Substitutions in a minibinder directed at a DUF333 domain-containing protein

The target is a DUF333 domain-containing protein from Chromatiaceae.

Target sequence: MKRQTGRWSLAAAMTALAIAPITAQALGPMGVANPASVHCIEQGGTLDIRTRPDGGEYGVCVFEDNRQCEEWALLRGQCPNGGLKITGYDDAAQIYCAITGGQVEMATQTCRSPEGVSCPLEAYFSGRCPAPSMP

Starting binder sequence: MEEIYERFEEPFKGMSEYDLKHMFETYRNNPEIMEKFLSGMSEEEREVYLELYREYFEEYYLNR

The predicted pose of the binder on its target:
Amino acid sequence: MKRQTGRWSLAAAMTALAIAPITAQALGPMGVANPASVHCIEQGGTLDIRTRPDGGEYGVCVFEDNRQCEEWALLRGQCPNGGLKITGYDDAAQIYCAITGGQVEMATQTCRSPEGVSCPLEAYFSGRCPAPSMP
Amino acid sequence: MEEIYERFEEPFKGMSEYDLKHMFETYRNNPEIMEKFLSGMSEEEREVYLELYREYFEEYYLNR
């Protein structure tokens, strides 16, 4: 046990009234540190938490007209029109490619990521392509 | 500073590995996004946020 990150103590819940202009009150606990979640709410969307096949959880910003964009792609401006209708896709892997800002290539069953890397749809959906988070 | 630290720490703990990876990459590639997000915070809040960010960044990569 060498980690001492984030050890919370029983620190008394102080009522620092002047400190919370845009904080957890409007966005809930996870929204305060996550700019993508904040942005989704500011754009009028609702976060829907989904799970990749590898167990990874990701948020999708869903609008009232059912346009969808993964929250980080939305923040970066990588979804056309601020969100996509998903009715033209066959399965969750294709939807995941599209709502993360990629382009689905049906003939090859690949996702071309926003960075221009082509991945098999299943590998992209499983987080194996492009490069894993542990470089 | 302790109360502010605790308020920001819980949101960081709630971020999945997916979210942390994307936050780190987004801020690195789009510093204006980070600047805008921080601009909504007081100086004290910014200090706490940046300290937590650094801690989670280092923990995530382990080779810092």

All structures and effects on binding described here are computed predictions, not measurements.

The first variant introduces D19S into binder helix 2, where the aspartate hydrogen-bonds to target W72 and lies near the like charge of target E71. The substitution is predicted to be deleterious, so the starting design remains the current lead. Serine only grazes the target, the binder shifts, and its F12 and M15 leave target A33. The bond to W72 probably outweighs any repulsion from E71.

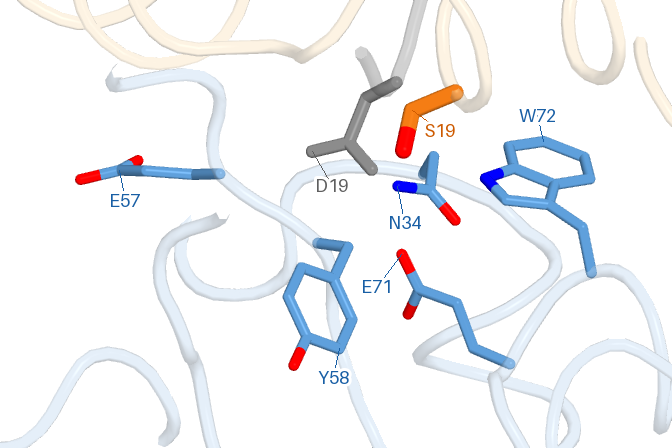
D19S beside target E71 and W72, with the old side chain gray, the new one orange and target residues blue. The close-ups each come from a single predicted structure, whose polar contacts are dashed; the text goes by what most predictions agree on, which may be fewer bonds.

The next variant pairs D19S with H22E, replacing a helix 2 histidine that rests against target W72. This combination is computed to be unfavorable. Binder E22 forms a salt bridge with target R76 but approaches the acidic target E70, which loses its hydrogen bond to binder Y18. The new ion pair apparently cannot make up for the missing aspartate.

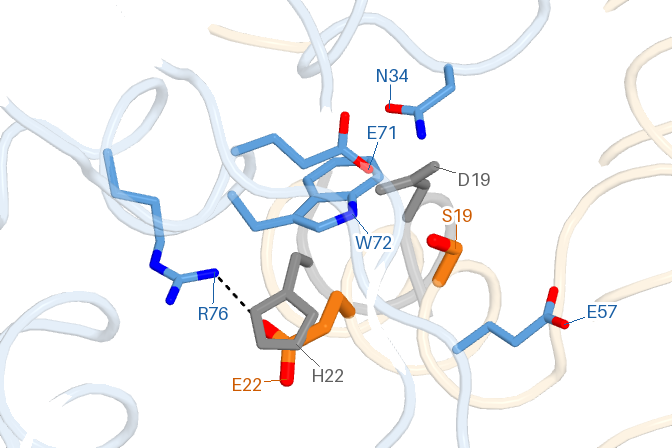
D19S and H22E with target E71, W72 and R76.

G40K in helix 3 and L62Y in helix 4 alter two positions that lack any stable contact with the target. The result is a predicted gain, and this variant becomes the current lead. The binder repositions, with K40 forming a salt bridge to target E42 and Y62 brushing target M134 and P135. Charge pairing is the likelier explanation, although the two contributions are not separated here.

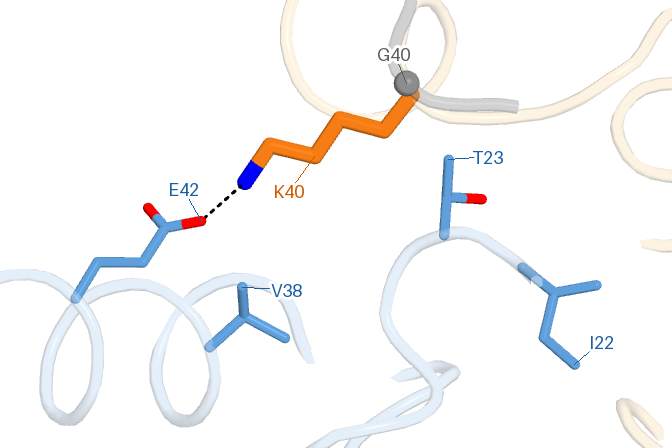
G40K with target V38 and E42.

H22E is then made alone, again removing the histidine that lies against target W72. It is predicted to be neutral and is not retained. Glutamate keeps the W72 contact and pairs with target R76, but repulsion from target E70 may cancel that attraction.

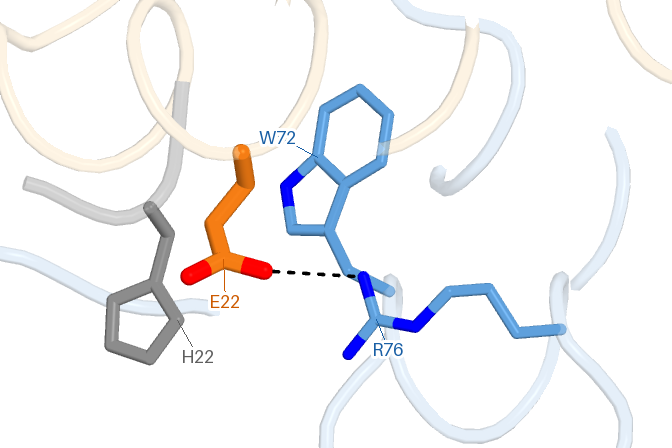
H22E with target W72 and R76.

Another variant combines D19S with Y62A, replacing the hydrogen-bond partner of target W72 and the tyrosine that skims target M134 and P135. A large loss is predicted. Serine makes only glancing contacts, alanine makes no lasting ones, and in the shifted complex binder Y18 and I33 part from target E57 and R76, respectively. Losing the aspartate probably contributes, while the share due to Y62A is uncertain.

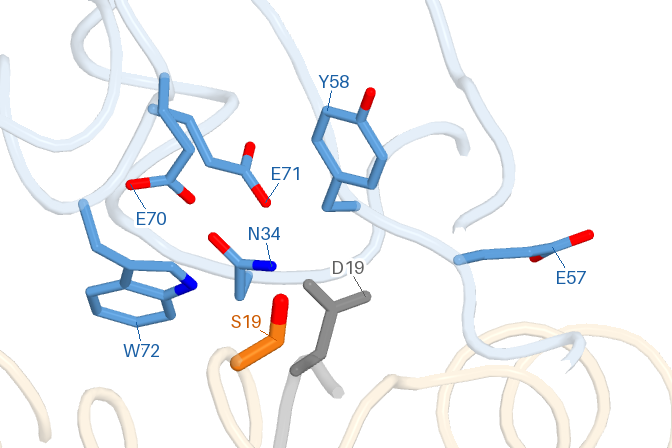
D19S with target E70, E71 and W72.

F57A removes a helix 4 ring that has no persistent target contact in the current lead. The change is computed to be unfavorable. Alanine also stays clear of the target, yet the binder moves and its Y18 loses contact with target E57. The phenylalanine may help hold the binder's helices in place, though direct contacts do not explain the result.

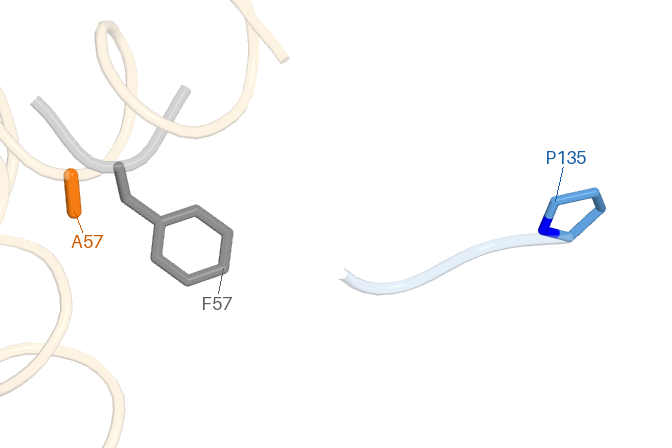
F57A with target P135.

R28V and F37I are introduced together. The helix 2 arginine lightly touches target S133, M134 and P135, while the helix 3 phenylalanine covers target A33, P35 and V38. The pair is predicted to be deleterious. Valine makes no stable contact, isoleucine keeps only P35, and binder F12 and M15 withdraw from A33. Both shorter, branched side chains may lack the necessary reach, and neither can be blamed alone.

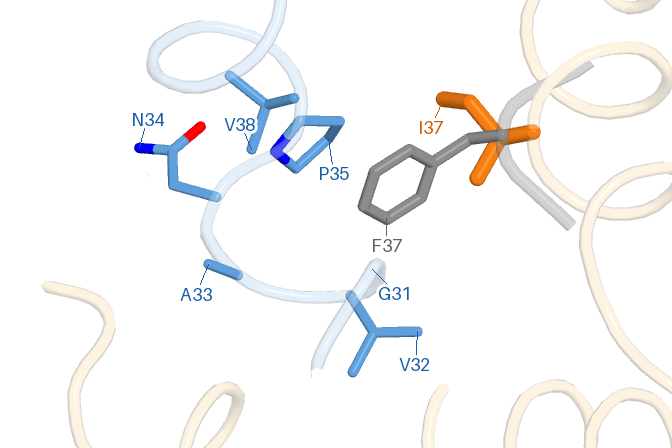
F37I with target A33, P35 and V38.

R28L changes only the arginine at the edge of target S133, M134 and P135. It gives a predicted loss, even though leucine settles against P135. Nonpolar contact seems a poor replacement for a long polar side chain that could donate hydrogen bonds to this terminal stretch of the target.

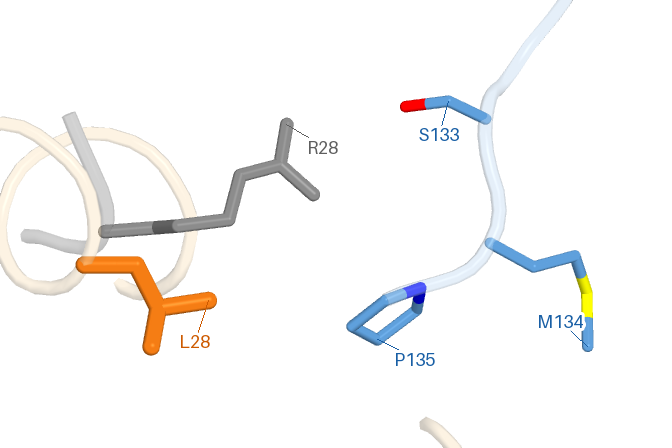
R28L with target S133, M134 and P135.

K21Q replaces a helix 2 lysine that has no consistent partner on the target. The substitution is computed to be favorable and joins G40K and L62Y in the current lead. Glutamine lies against target P132, and binder E25 gains a hydrogen bond to the backbone of target S133, although binder F8 leaves target V32. Removing the positive charge one helical turn from E25 may free that glutamate to engage the target.

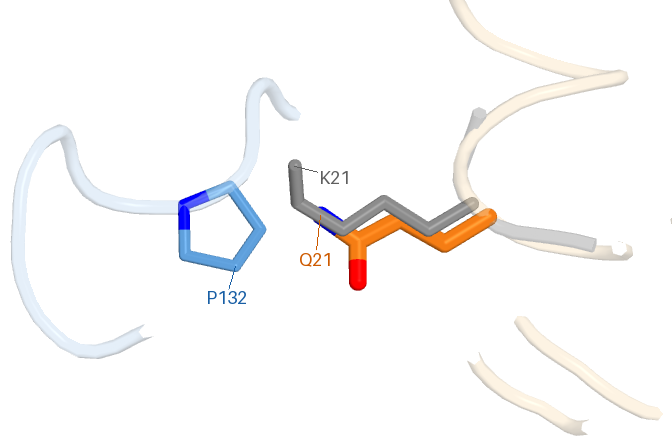
K21Q with target P132.

D19S is revisited in this background, where the aspartate still bonds to target W72 close to target E71. Here it is predicted to be strongly deleterious. Serine touches the site only faintly, and binder E25 loses its bond to target S133, while binder F8 regains target V32. Serine is probably too short to stand in for the carboxylate as an acceptor for the indole NH of W72.

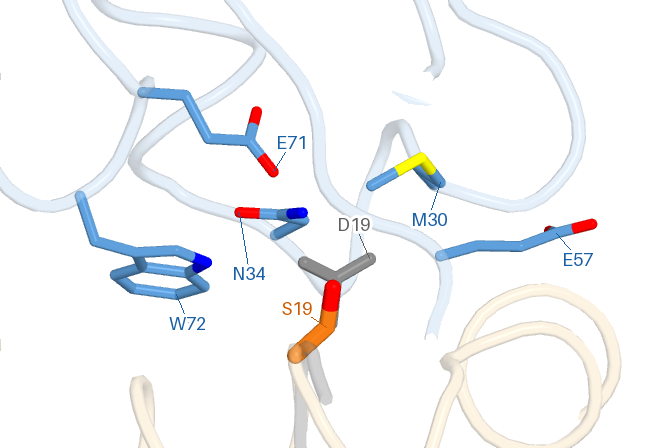
D19S with target N34, E57, E71 and W72.

P11S alters a helix 1 proline that lies along the target loop from M30 to A33. This is predicted to be beneficial, and the variant becomes the current lead. Serine keeps contact with target V32 and A33 and adds a hydrogen bond to the A33 backbone, while binder F8 and K40 pick up target V32 and P29, respectively. A small hydroxyl side chain plausibly suits this loop because it can bond to exposed backbone, as the proline ring cannot.

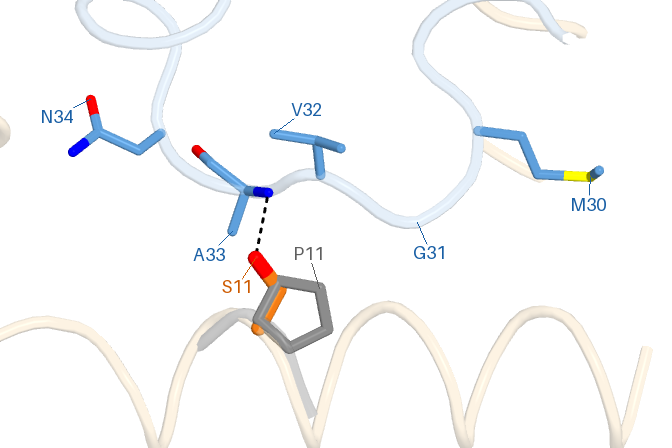
P11S with target M30 through N34.

M23G and E25L both fall in helix 2, where the methionine presses on target W72 and the glutamate bonds to the backbone of target S133. Together they are computed to be highly unfavorable. Glycine scarcely reaches W72 and leucine has no stable contact. The binder also shifts, separating its M15 from W72 and breaking a hydrogen bond between its R28 and the backbone of target M134. Lost packing, lost polar contacts and a helix loosened by glycine could all contribute.

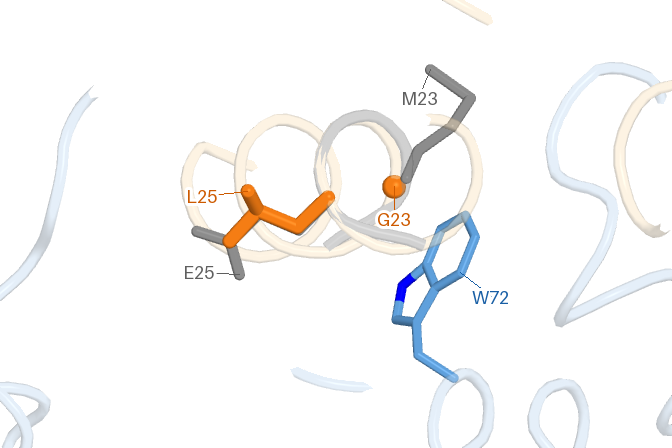
M23G and E25L with target W72, the old binder superimposed on the new pose.

The next variant carries Y18F and F37W. The helix 2 tyrosine sits among target R52, E57, Y58 and E70 and hydrogen-bonds to E70, while binder F37 spans target P29, A33, P35 and V38. Little change is predicted, and the current lead stands. F18 gives up the hydrogen bond and the E57 contact but reaches target W72 and Y96, and W37 exchanges target A33 for V32. Both sites appear to accept another aromatic ring, although opposing effects could be hidden in the pair.

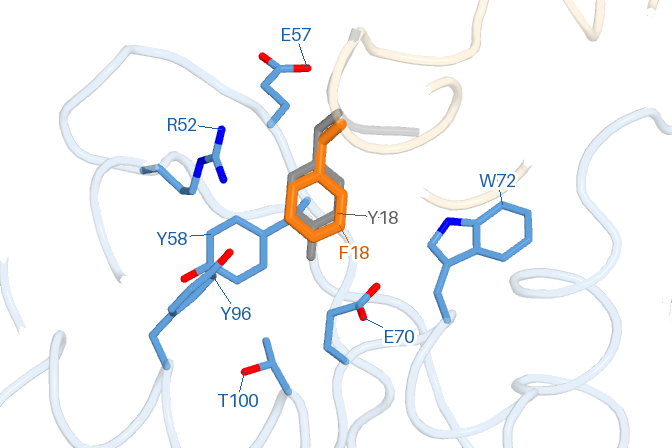
Y18F with target R52, Y58, E70, W72 and Y96.

F8W and F57W enlarge a helix 1 ring lying on target G31, V32 and A33 and a helix 4 ring that now meets target P135. The combination is predicted to be neutral and is set aside. W8 adds target P29 to its contacts and W57 stays on P135, suggesting that extra aromatic surface offers little here.

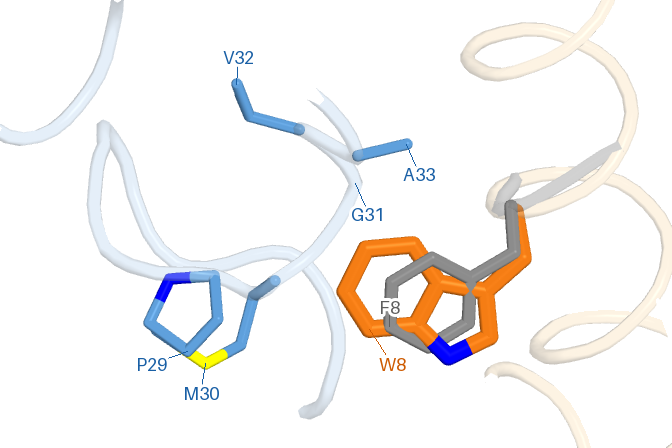
F8W with target P29 through A33, the old binder superimposed on the new pose.

Y62W replaces the helix 4 tyrosine that just reaches target P135. The computed outcome is essentially unchanged, so tyrosine stays. Tryptophan finds no lasting contact, consistent with a peripheral role for this position.

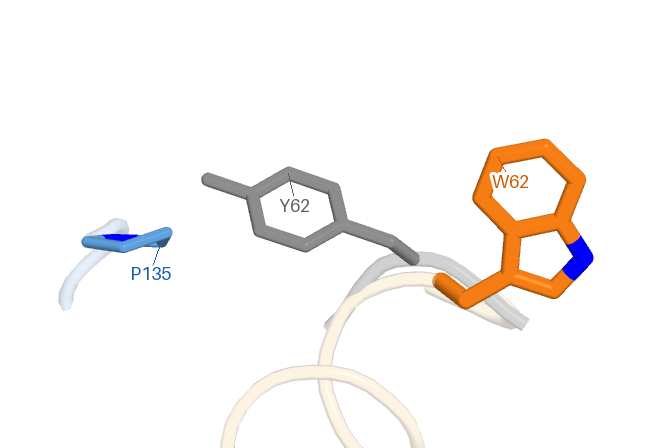
Y62W with target P135.

F8L puts a smaller, aliphatic side chain in place of the ring over target G31, V32 and A33. Neither a gain nor a loss is predicted, and the current lead is kept. Leucine touches only G31, while binder E25 gains a hydrogen bond to target S133. Either that bond compensates or the ring's wider coverage matters little.

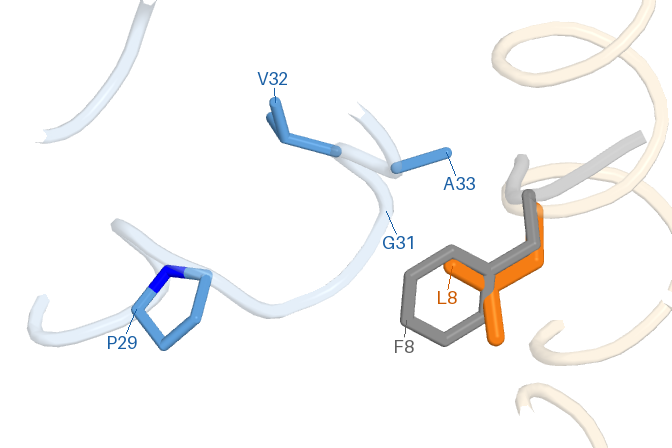
F8L with target G31, V32 and A33.

R7A truncates a helix 1 arginine in marginal contact with target M30 and G31. It is computed to be neutral and is not carried forward. Alanine grazes target V32, and small rearrangements follow, with binder S11 bonding to the V32 backbone and binder M15 leaving target A33. The arginine seems to contribute little of its own.

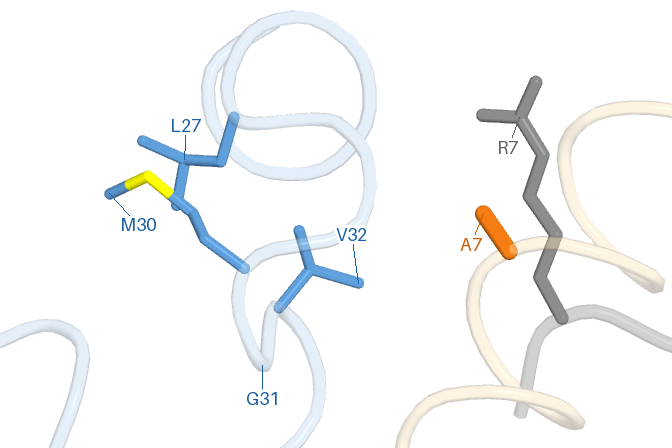
R7A with target M30, G31 and V32.

Q21W and Y61W replace the helix 2 glutamine, now only lightly touching target P132, and a helix 4 tyrosine resting on target P135. The variant is predicted to be on a par with the current lead and is not adopted. W21 meets target M134, but binder W61 and F57 lose P135, and binder E25 and R28 lose their bonds to the target backbone. The new nonpolar contact may offset these losses, though the contacts do not fully account for the balance.

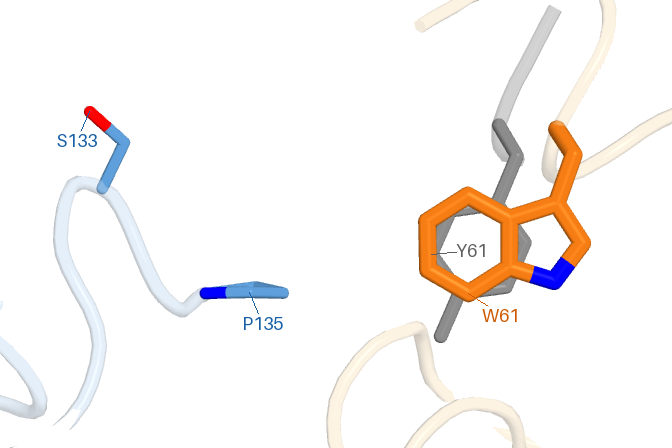
Y61W with target S133 and P135.

The best design overall carries P11S, K21Q, G40K and L62Y. It shows a large predicted gain over the starting binder, and its interface is modelled with confidence.

Final binder sequence: MEEIYERFEESFKGMSEYDLQHMFETYRNNPEIMEKFLSKMSEEEREVYLELYREYFEEYYYNR

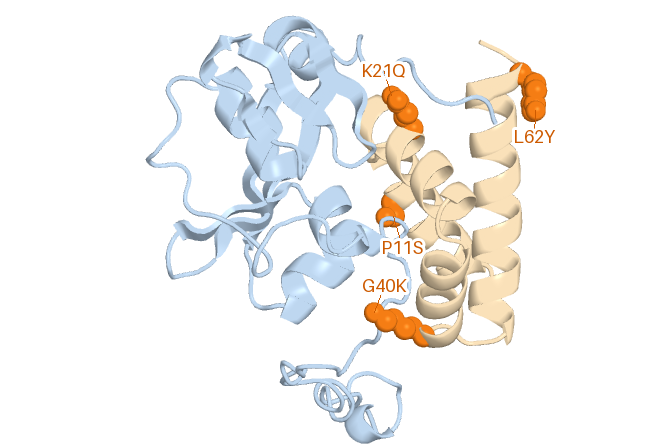
The final complex, with the target pale blue, the binder pale orange and the substituted side chains as orange spheres.

The predictions favor a binder whose helix 2 gathers around target W72, with aspartate at position 19 accepting a hydrogen bond and binder M15, H22 and M23 packing alongside. An aromatic residue at position 18 suits the patch around target Y58 and E70, and another at 37 suits target P35 and V38. Binder T26 and I33 at target R76, and binder Y49 at target A33, also belong to the modelled interface but remain untested.

Around this center, the predictions favor polar side chains: serine at 11 for the backbone of target A33, glutamine at 21 beside target P132, arginine at 28 and probably glutamate at 25 for target S133 and M134, and probably lysine at 40 opposite target E42. Binder positions 7, 8 and 62 tolerate some variation, and added tryptophans bring no computed benefit in the variants tried. The changes to avoid, by these predictions, are serine at 19, leucine at 28 and alanine at 57, along with the pairs R28V with F37I and M23G with E25L.